A glutamate on a loop of the target, an N-acetyltransferase from a Saprospirales bacterium, meets the heavy chain of the starting antibody Fv, while the light chain lies along a neighbouring helix. All structures and binding effects here come from computation, not experiment.

Target: MKIQIREIKEYKLDPEMAAKIAYLLQGSFSGYPRGKHFLHQLPSFRLLAESKDTLEGHVAIHHRIISCGEMIYNIFGISDLCVTEKSRKTGIATDLMTKLEQMAVEAQIDFLVLVTNVHEFYAKNGFERAENVCRWVMVQNNKSLGLVRRRVEDGLMYKKLSDLDWPNGELDLMGHIF

Starting antibody: VH: EVQLVESGGGLVKPGGSLKLSCTASGFTFSSYHMSWVRQTPEKRLEWVAFINPKSDYIYYPDTVKGRFTISRDNAENTLYLQMSSLKSEDTAIYYCARKLHLTLDYWGLGTTLTVSS VL: DIQMTQSPSSLSASLGGRVTITCKASQDIREALAWYQHKPGKGPRLLIHYAKILAPGIPSRFSGSGSGRDYSFSISNLEPEDVATYYCLQYRNGLSFGAGTKLELK

Co-folded model of the target and the binder:
């Protein structure tokens, strides 16, 4: 099976592909809203793993800055990494992450950042757990509910991409959680 | 400046044991994944062991699994390789290497292990 | 496991010249490939990662290209300091090195 990985900027996403992404997400994540291709906010772009006309894998990327004290960091926030059931064990999720990492290193991104309860998978892929208290905008049912300040319950993980070390202080995610 | 200095190599008889050390300086050792790589007498490079910052993810190729143990002491900025049940095929120069992203960005000078009767 | 076939095993070139070294993988490695320079008495030095991205501090006379199974590494404007053995490394699945290419000056 020959898999092609391509980038799609969110504003260029057509309705047909949005529907394919929504179907994949609903099948991959318990409780993901039917017919939606995002939860809290649209990402900046996505990577799609495709076989002919079939979507086999997906990851969404939130390109933003975050801050700790007076320092700011340029990051790729990662969400909604998933692969179809039939394509599991073929390495597609790892290939998506490797492609993203290549893009991030070339663009001089400081960190890859994500929230996950599947820590073992990401640790194998070079991510480390973080214990920072975070601030973010809580978004629920398409409404901003205000700022929250706490440790991320499921777990915050990061991967360093340069000599820059991960900060130990409180993080402002400067937007929604991803 | 990043520096990695290996030590502890030497001559060992088959079946013997030896522990290698690697002292790190010039970077935050506790923030990096670390690896051991060896160069055989035929000049081939072979990966030997991997350890993450917290030592809770460790991996070996089948050629050394069960015989070699990688460990680290982050307070002393030191990486270790404990080798046992040594074979002549283990004769090599052993390098300590720092991992950044998916690749090894800094290597030490190496220390030589010879396994001979 | 993924095997890397590196060619040539050795080569000789003039100062100021250009050389090209290739690595072929036994399967698609999706550009998860690095190039290293190794001099006697020193550890290997990372030159290129992700097939084409220069490591920090590496001059642009070093370059890499390729995709799928087929990768190339080139040095232009050869200098005496470039006398070394060069290795490719794939890191898509496990770590596998090429056999090396020894570069000498005429």
């Amino acid at each position: 099976m020959k898999i092609q990985i391509r980038e799609i900027k969110e504003y260029k996403l057509d309705p047909e592909m949005a529907a394919k992404i929504a179907y994949l997400l609903q099948g991959s994540f318990s409780g993901y809203p039917r017919g939606k291709h995002f939860l809290h906010q649209l990402p900046s772009f996505r990577l799609l793993a495709e076989s002919k006309d079939t979507l086999e894998g997906h990851v969404a990327i939130h390109h933003r800055i975050i801050s700790c004290g007076e320092m700011i960091y340029n990051i790729f926030g990662i969400s909604d990494l998933c692969v179809t059931e039939k394509s599991r064990k073929t390495g597609i999720a790892t290939d998506l992450m490797t492609k993203l990492e290549q893009m991030a290193v070339e663009a001089q991104i400081d960190f890859l950042v994500l929230v996950t309860n599947v820590h073992e998978f990401y640790a194998k892929n070079g991510f480390e757990r973080a214990e920072n208290v975070c601030r973010w905008v809580m978004v629920q049912n398409n409404k901003s509910l205000g700022l929250v300040r706490r440790r991320v319950e499921d777990g915050l993980m990061y991967k360093k991409l340069s000599d820059l070390d991960w900060p130990n202080g409180e993080l402002d995610l400067m937007g929604h959680i991803f | 400046e990043v520096q990695l200095v290996e030590s502890g190599g030497g001559l060992v008889k088959p079946g013997g044991s030896l522990k290698l050390s690697c002292t790190a300086s010039g970077f935050t050792f506790s923030s990096y994944h670390m690896s051991w790589v060896r160069q055989t007498p035929e000049k081939r490079l072979e990966w030997v062991a991997f350890i993450n910052p917290k030592s809770d993810y460790i991996y070996y190729p089948d050629t050394v699994k069960g015989r070699f143990t990688i460990s680290r002491d982050n307070a002393e900025n030191t990486l270790y390789l404990q080798m046992s049940s040594l074979k002549s095929e283990d004769t090599a120069i052993y390098y300590c290497a720092r991992k950044l992203h998916l690749t090894l960005d800094y290597w030490g000078l190496g220390t030589t292990l010879t396994v001979s009767s | 496991d993924i095997q890397m076939t590196q060619s040539p095993s050795s080569l000789s070139a003039s100062l100021g010249g250009r050389v090209t070294i290739t690595c072929k993988a036994s399967q698609d490695i999706r550009e998860a490939l690095a190039w290293y320079q190794h001099k006697p008495g020193k550890g290997p030095r990372l030159l290129i990662h992700y097939a084409k991205i220069l490591a920090p501090g590496i001059p642009s006379r070093f370059s890499g290209s390729g995709s799928g199974r087929d990768y190339s590494f080139s040095i232009s404007n050869l200098e005496p300091e470039d006398v070394a053995t060069y290795y490719c490394l794939q890191y898509r699945n496990g770590l596998s090195f090429g056999a090396g290419t020894k570069l000498e000056l005429k």

Numbering is sequential along each chain. H: and L: mark the antibody's heavy and light chains, and unprefixed residues are the target's. Each trial alters the best design so far, the incumbent.

What is the net effect of H:K99V + L:K52Y + L:R92Y? H:K99 in CDR-H3 has no steady contact, L:K52 in CDR-L2 grazes Q102 and E106, and L:R92 in CDR-L3 forms a salt bridge with D95.

A net gain in binding is predicted, and this becomes the incumbent. L:Y52 packs against Q102 and E106, while L:Y92 covers T94 and D95, each hydrogen-bonding to its acidic partner. H:V99 makes no steady contact. The tyrosines plausibly help by adding surface while keeping a polar tip.

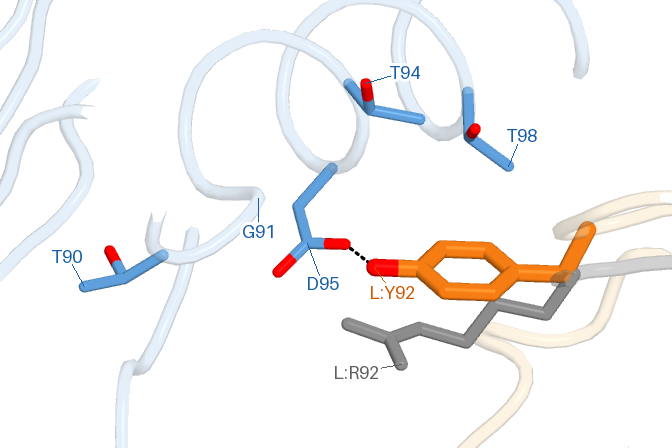
L:R92Y beside T94, D95 and T98, with the old side chain gray, the new one orange and target residues blue. Each close-up shows one of several predicted models, with close polar atoms joined by dashes; some don't hold up in repeat predictions, and the text doesn't count them.

What does H:L100F + H:H101R + L:E31Q do to binding? In CDR-H3, H:L100 lies against K160, L161 and S162, and H:H101 against E101, V105 and L161. L:E31 in CDR-L1 hydrogen-bonds to Q102.

It weakens predicted binding greatly. H:F100 and L:Q31 preserve their predecessors' contacts, while H:R101 bonds to the L161 backbone but leaves E101. Arginine may fit this partly hydrophobic spot poorly.

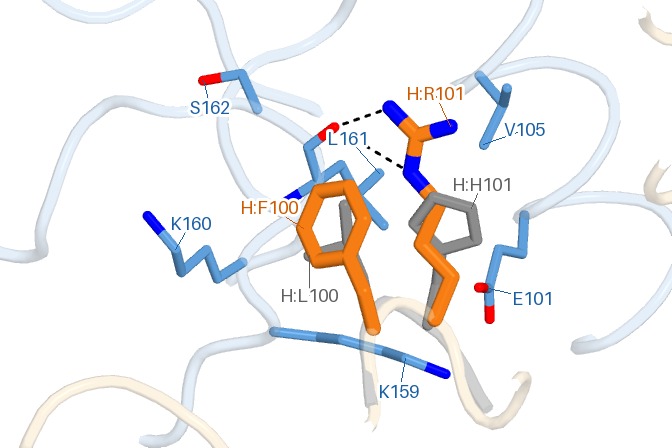
H:H101R and H:L100F near E101, V105 and L161.

Is H:Y57H + H:L102M + L:Y92I worth making? H:Y57 in CDR-H2 rests on A123 and K124, H:L102 in CDR-H3 skims N125 and K159, and L:Y92 holds T94 and D95.

Probably not; binding is predicted to fall. H:H57 bonds to E120 but leaves K124, and H:M102 stays marginal. L:I92 cannot hydrogen-bond to D95, a likely cost.

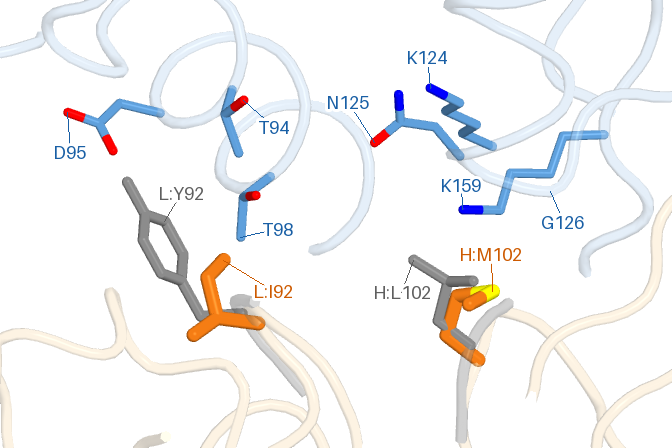
L:Y92I and H:L102M with T94, D95, G126 and K159.

What is the net effect of H:D56E + L:Y50M + L:Y92N? H:D56 in CDR-H2 has no lasting contact. L:Y50 in CDR-L2 packs on E101, Q102 and V105, hydrogen-bonding to the first two, and L:Y92 engages T94 and D95.

A large net loss is predicted. L:M50 keeps the packing without the hydrogen bonds, L:N92 loses D95, and H:E56 brings negative charge near E128. Each could hurt on this acidic surface.

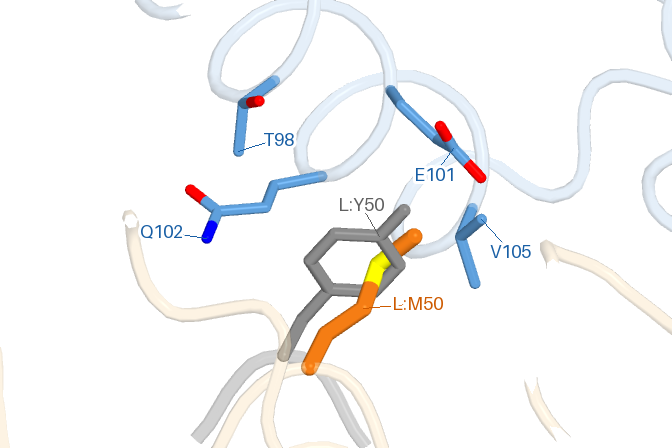
L:Y50M against E101, Q102 and V105.

What does H:Y57R + H:L102I + L:Y92L do to binding? The tyrosines cover A123 and K124, and T94 and D95, respectively, while H:L102 brushes N125 and K159.

Modelled binding weakens sharply. No reliable pose emerges, so contacts cannot explain the loss, though leucine offers D95 no polar partner.

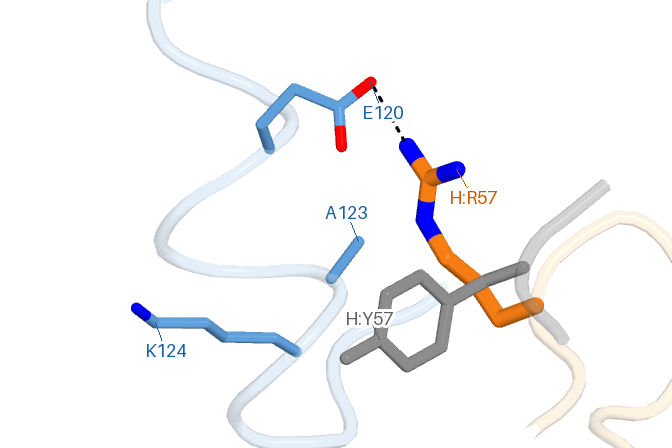
H:Y57R near E120, A123 and K124.

Would H:T28L + H:P53R + H:L102T be worthwhile? H:T28 in CDR-H1 hydrogen-bonds to D165, H:P53 in CDR-H2 sits against E128, and H:L102 is scarcely engaged.

Probably not, as weaker binding is expected. H:R53 gains a salt bridge to E128, but H:N52 loses its hydrogen bond there. H:L28 gives up the D165 bond, and H:T102 only grazes E101 and K159. The new charge pair apparently cannot repay those losses.

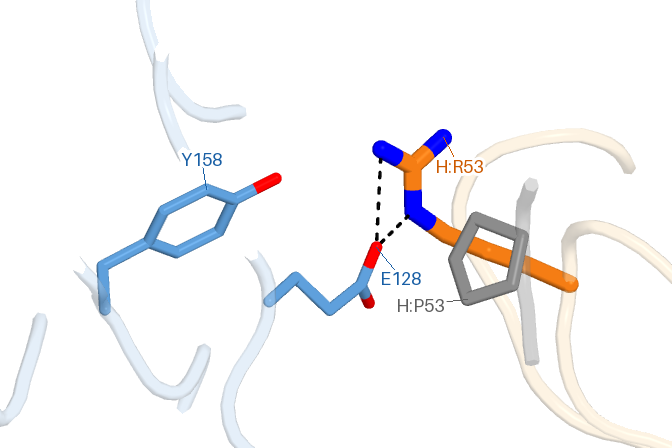
H:P53R beside E128 and Y158.

What is the net effect of H:T28H + H:P53V + H:H101F? H:T28 bonds to D165, H:P53 touches E128, and H:H101 lies against E101, V105 and L161.

The prediction is a large net loss, with no dependable pose. Phenylalanine lacks histidine's hydrogen-bonding nitrogens, but the cause remains open.

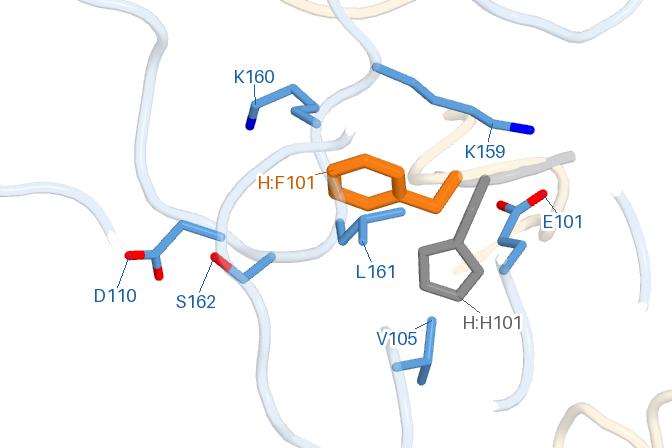
H:H101F overlaid on the incumbent's pose near E101, V105 and L161.

What does H:Y57L + H:L100V + H:L102Q + L:Y92A do to binding? H:Y57 covers A123 and K124, H:L100 spans K160 to S162, H:L102 skims N125 and K159, and L:Y92 holds T94 and D95.

It severely weakens computed binding, and the antibody cannot be placed with confidence. Shrinking several packing side chains together may remove too much surface.

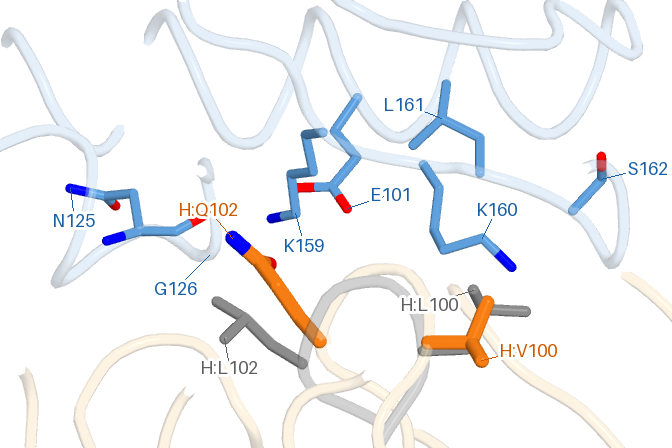
H:L100V and H:L102Q overlaid on the incumbent's pose near K159, K160 and L161.

Is H:H33Q + H:P53A + H:L102S + L:R30V worth trying? H:H33 in CDR-H1 contacts G126 and E128, H:P53 meets E128, and H:L102 is marginal. L:R30 in CDR-L1 pairs with D95 and bonds to the I3 backbone.

Probably, yes. A gain is predicted, making this the incumbent. H:Q33 hydrogen-bonds to E128 and the G126 backbone. H:A53 bonds to E128 through its backbone, which in proline has no amide hydrogen. H:S102 bonds to E101 and K159, and L:V30 packs on D95 and T98. These added bonds seem to outweigh the lost arginine contacts, though no single replacement can be credited.

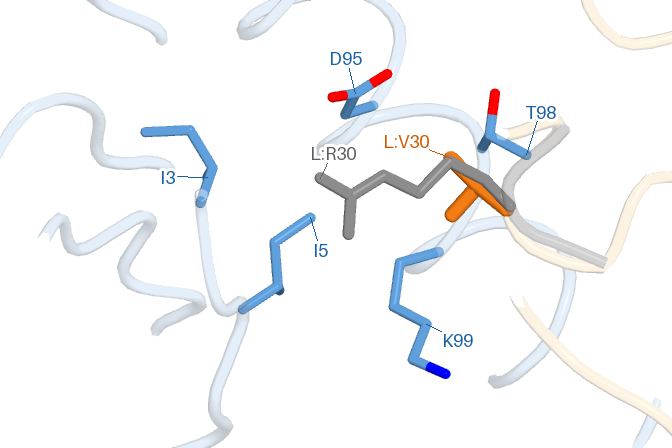
L:R30V near I3, D95 and T98.

What is the net effect of H:K54N + H:Y57E + L:Y92N? H:K54 in CDR-H2 brushes E128, R129 and Y158, and H:Y57 rests on A123 and K124. L:Y92 now bonds to D95 and the G91 backbone, packing on T94 and T98 too.

A large net loss is computed, without a trustworthy pose. Asparagine may be too short to reach D95, as the earlier L:N92 model suggests.

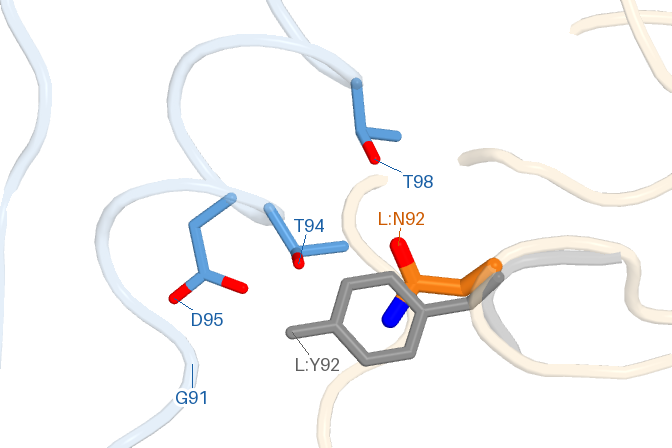
L:Y92N overlaid on the incumbent's pose beside G91, T94 and D95.

What does H:Q33T + H:Y57E + H:R98L do to binding? H:Q33 bonds to G126 and E128, H:Y57 covers A123 and K124, and H:R98 in CDR-H3 grazes D163.

Predicted binding drops steeply, and no convincing pose is found. Every replacement of H:Y57 has accompanied a loss, hinting that its large ring matters, although it never changes alone.

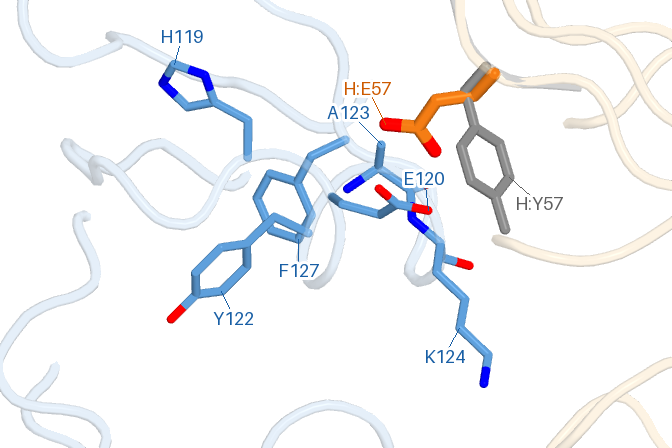
H:Y57E overlaid on the incumbent's pose near E120, A123 and K124.

Is H:N52D + L:A32G + L:Y50Q + L:I53M worth making? H:N52 in CDR-H2 bonds to E128, and L:A32 in CDR-L1 skims T98. In CDR-L2, L:Y50 holds E101 and Q102, and L:I53 touches E106.

Probably not; a decline in binding is predicted. L:M53 adds V105 and L:G32 stays peripheral, but H:D52 trades a hydrogen bond for like charge beside E128, and L:Q50 loses E101. Those last changes are the likely costs.

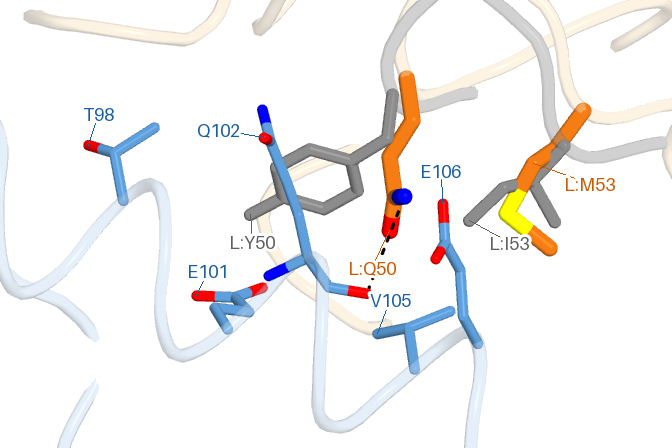
L:Y50Q and L:I53M along E101, Q102, V105 and E106.

What is the net effect of H:L100F + L:E31Q + L:Y92R? H:L100 lies on K160 and L161, L:E31 now only brushes K99 and Q102, and L:Y92 engages G91, T94, D95 and T98.

A net gain is predicted, and this becomes the incumbent. H:F100 packs on L161 and S162, and L:Q31 bonds to Q102. L:R92 keeps the G91 bond and forms a salt bridge with D95, perhaps more valuable now that L:R30 is gone. The other two replacements also appeared in the second trial, which casts suspicion on H:H101R there, though the background differs.

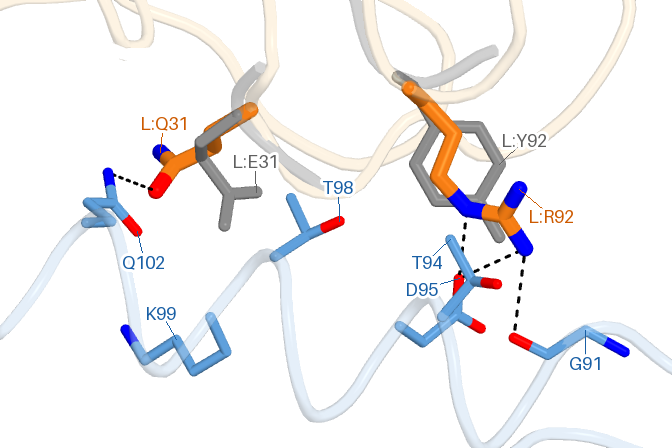
L:Y92R and L:E31Q with G91, D95 and Q102.

What does H:A53P + H:F100M + L:Y52F do to binding? H:A53 bonds to E128 through its backbone, H:F100 covers L161 and S162, and L:Y52 bonds to E106.

It is predicted to weaken binding. H:M100 keeps the same partners, while H:P53 and L:F52 still pack but lose their hydrogen bonds. The missing donors probably matter.

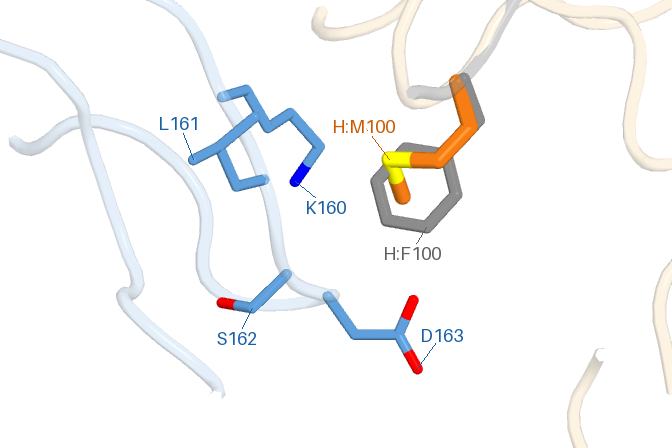
H:F100M beside L161 and S162.

Would H:S31D + H:H101F + H:S102H + L:I53K be worthwhile? H:S31 in CDR-H1 touches K160 and bonds to D165, H:H101 packs on V105 and bonds to the L161 backbone, H:S102 links E101 and K159, and L:I53 meets E106.

Probably not; binding is expected to fall a long way. With no credible pose, explanations are tentative: aspartate could repel D165, and phenylalanine cannot supply histidine's side-chain hydrogen bond.

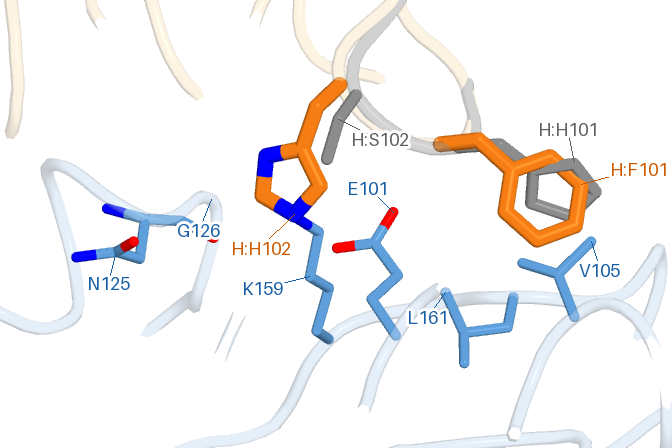
H:H101F and H:S102H overlaid on the incumbent's pose near E101, K159 and L161.

Which design comes out best? The thirteenth trial's, with a confidently modelled interface and far better predicted binding than the start. It carries H:H33Q + H:P53A + H:K99V + H:L100F + H:L102S + L:R30V + L:E31Q + L:K52Y.

Final antibody: VH: EVQLVESGGGLVKPGGSLKLSCTASGFTFSSYQMSWVRQTPEKRLEWVAFINAKSDYIYYPDTVKGRFTISRDNAENTLYLQMSSLKSEDTAIYYCARVFHSTLDYWGLGTTLTVSS VL: DIQMTQSPSSLSASLGGRVTITCKASQDIVQALAWYQHKPGKGPRLLIHYAYILAPGIPSRFSGSGSGRDYSFSISNLEPEDVATYYCLQYRNGLSFGAGTKLELK

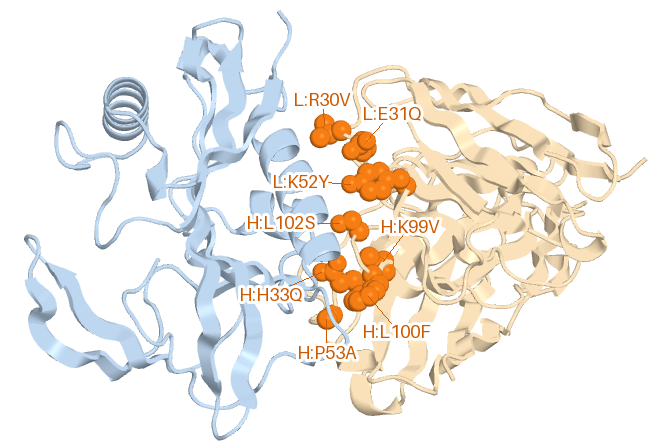
The final complex, with the target pale blue, the binder pale orange and side chains that differ from the start as orange spheres.

What does this target want from a binder? The predictions favor hydrogen-bond donors facing its acidic residues. Along the helix, that means L:R92 (or tyrosine) at D95, L:Y50 and a small polar H:S102 at E101, and L:Y52 at E106, with L:Q31 meeting Q102. Around E128 they favor the amides of H:Q33 and H:N52 and the backbone NH of H:A53, and at D165 the hydroxyls of H:T28 and H:S31. Rings supply packing: H:Y57 on A123 and K124, and H:F100 and H:H101 around L161.

They disfavor adding negative charge near E128 or D165, removing those donors, shortening L:92, or replacing H:Y57, H:H101 or L:Y50. Because every trial combines replacements, each single-position preference remains an inference.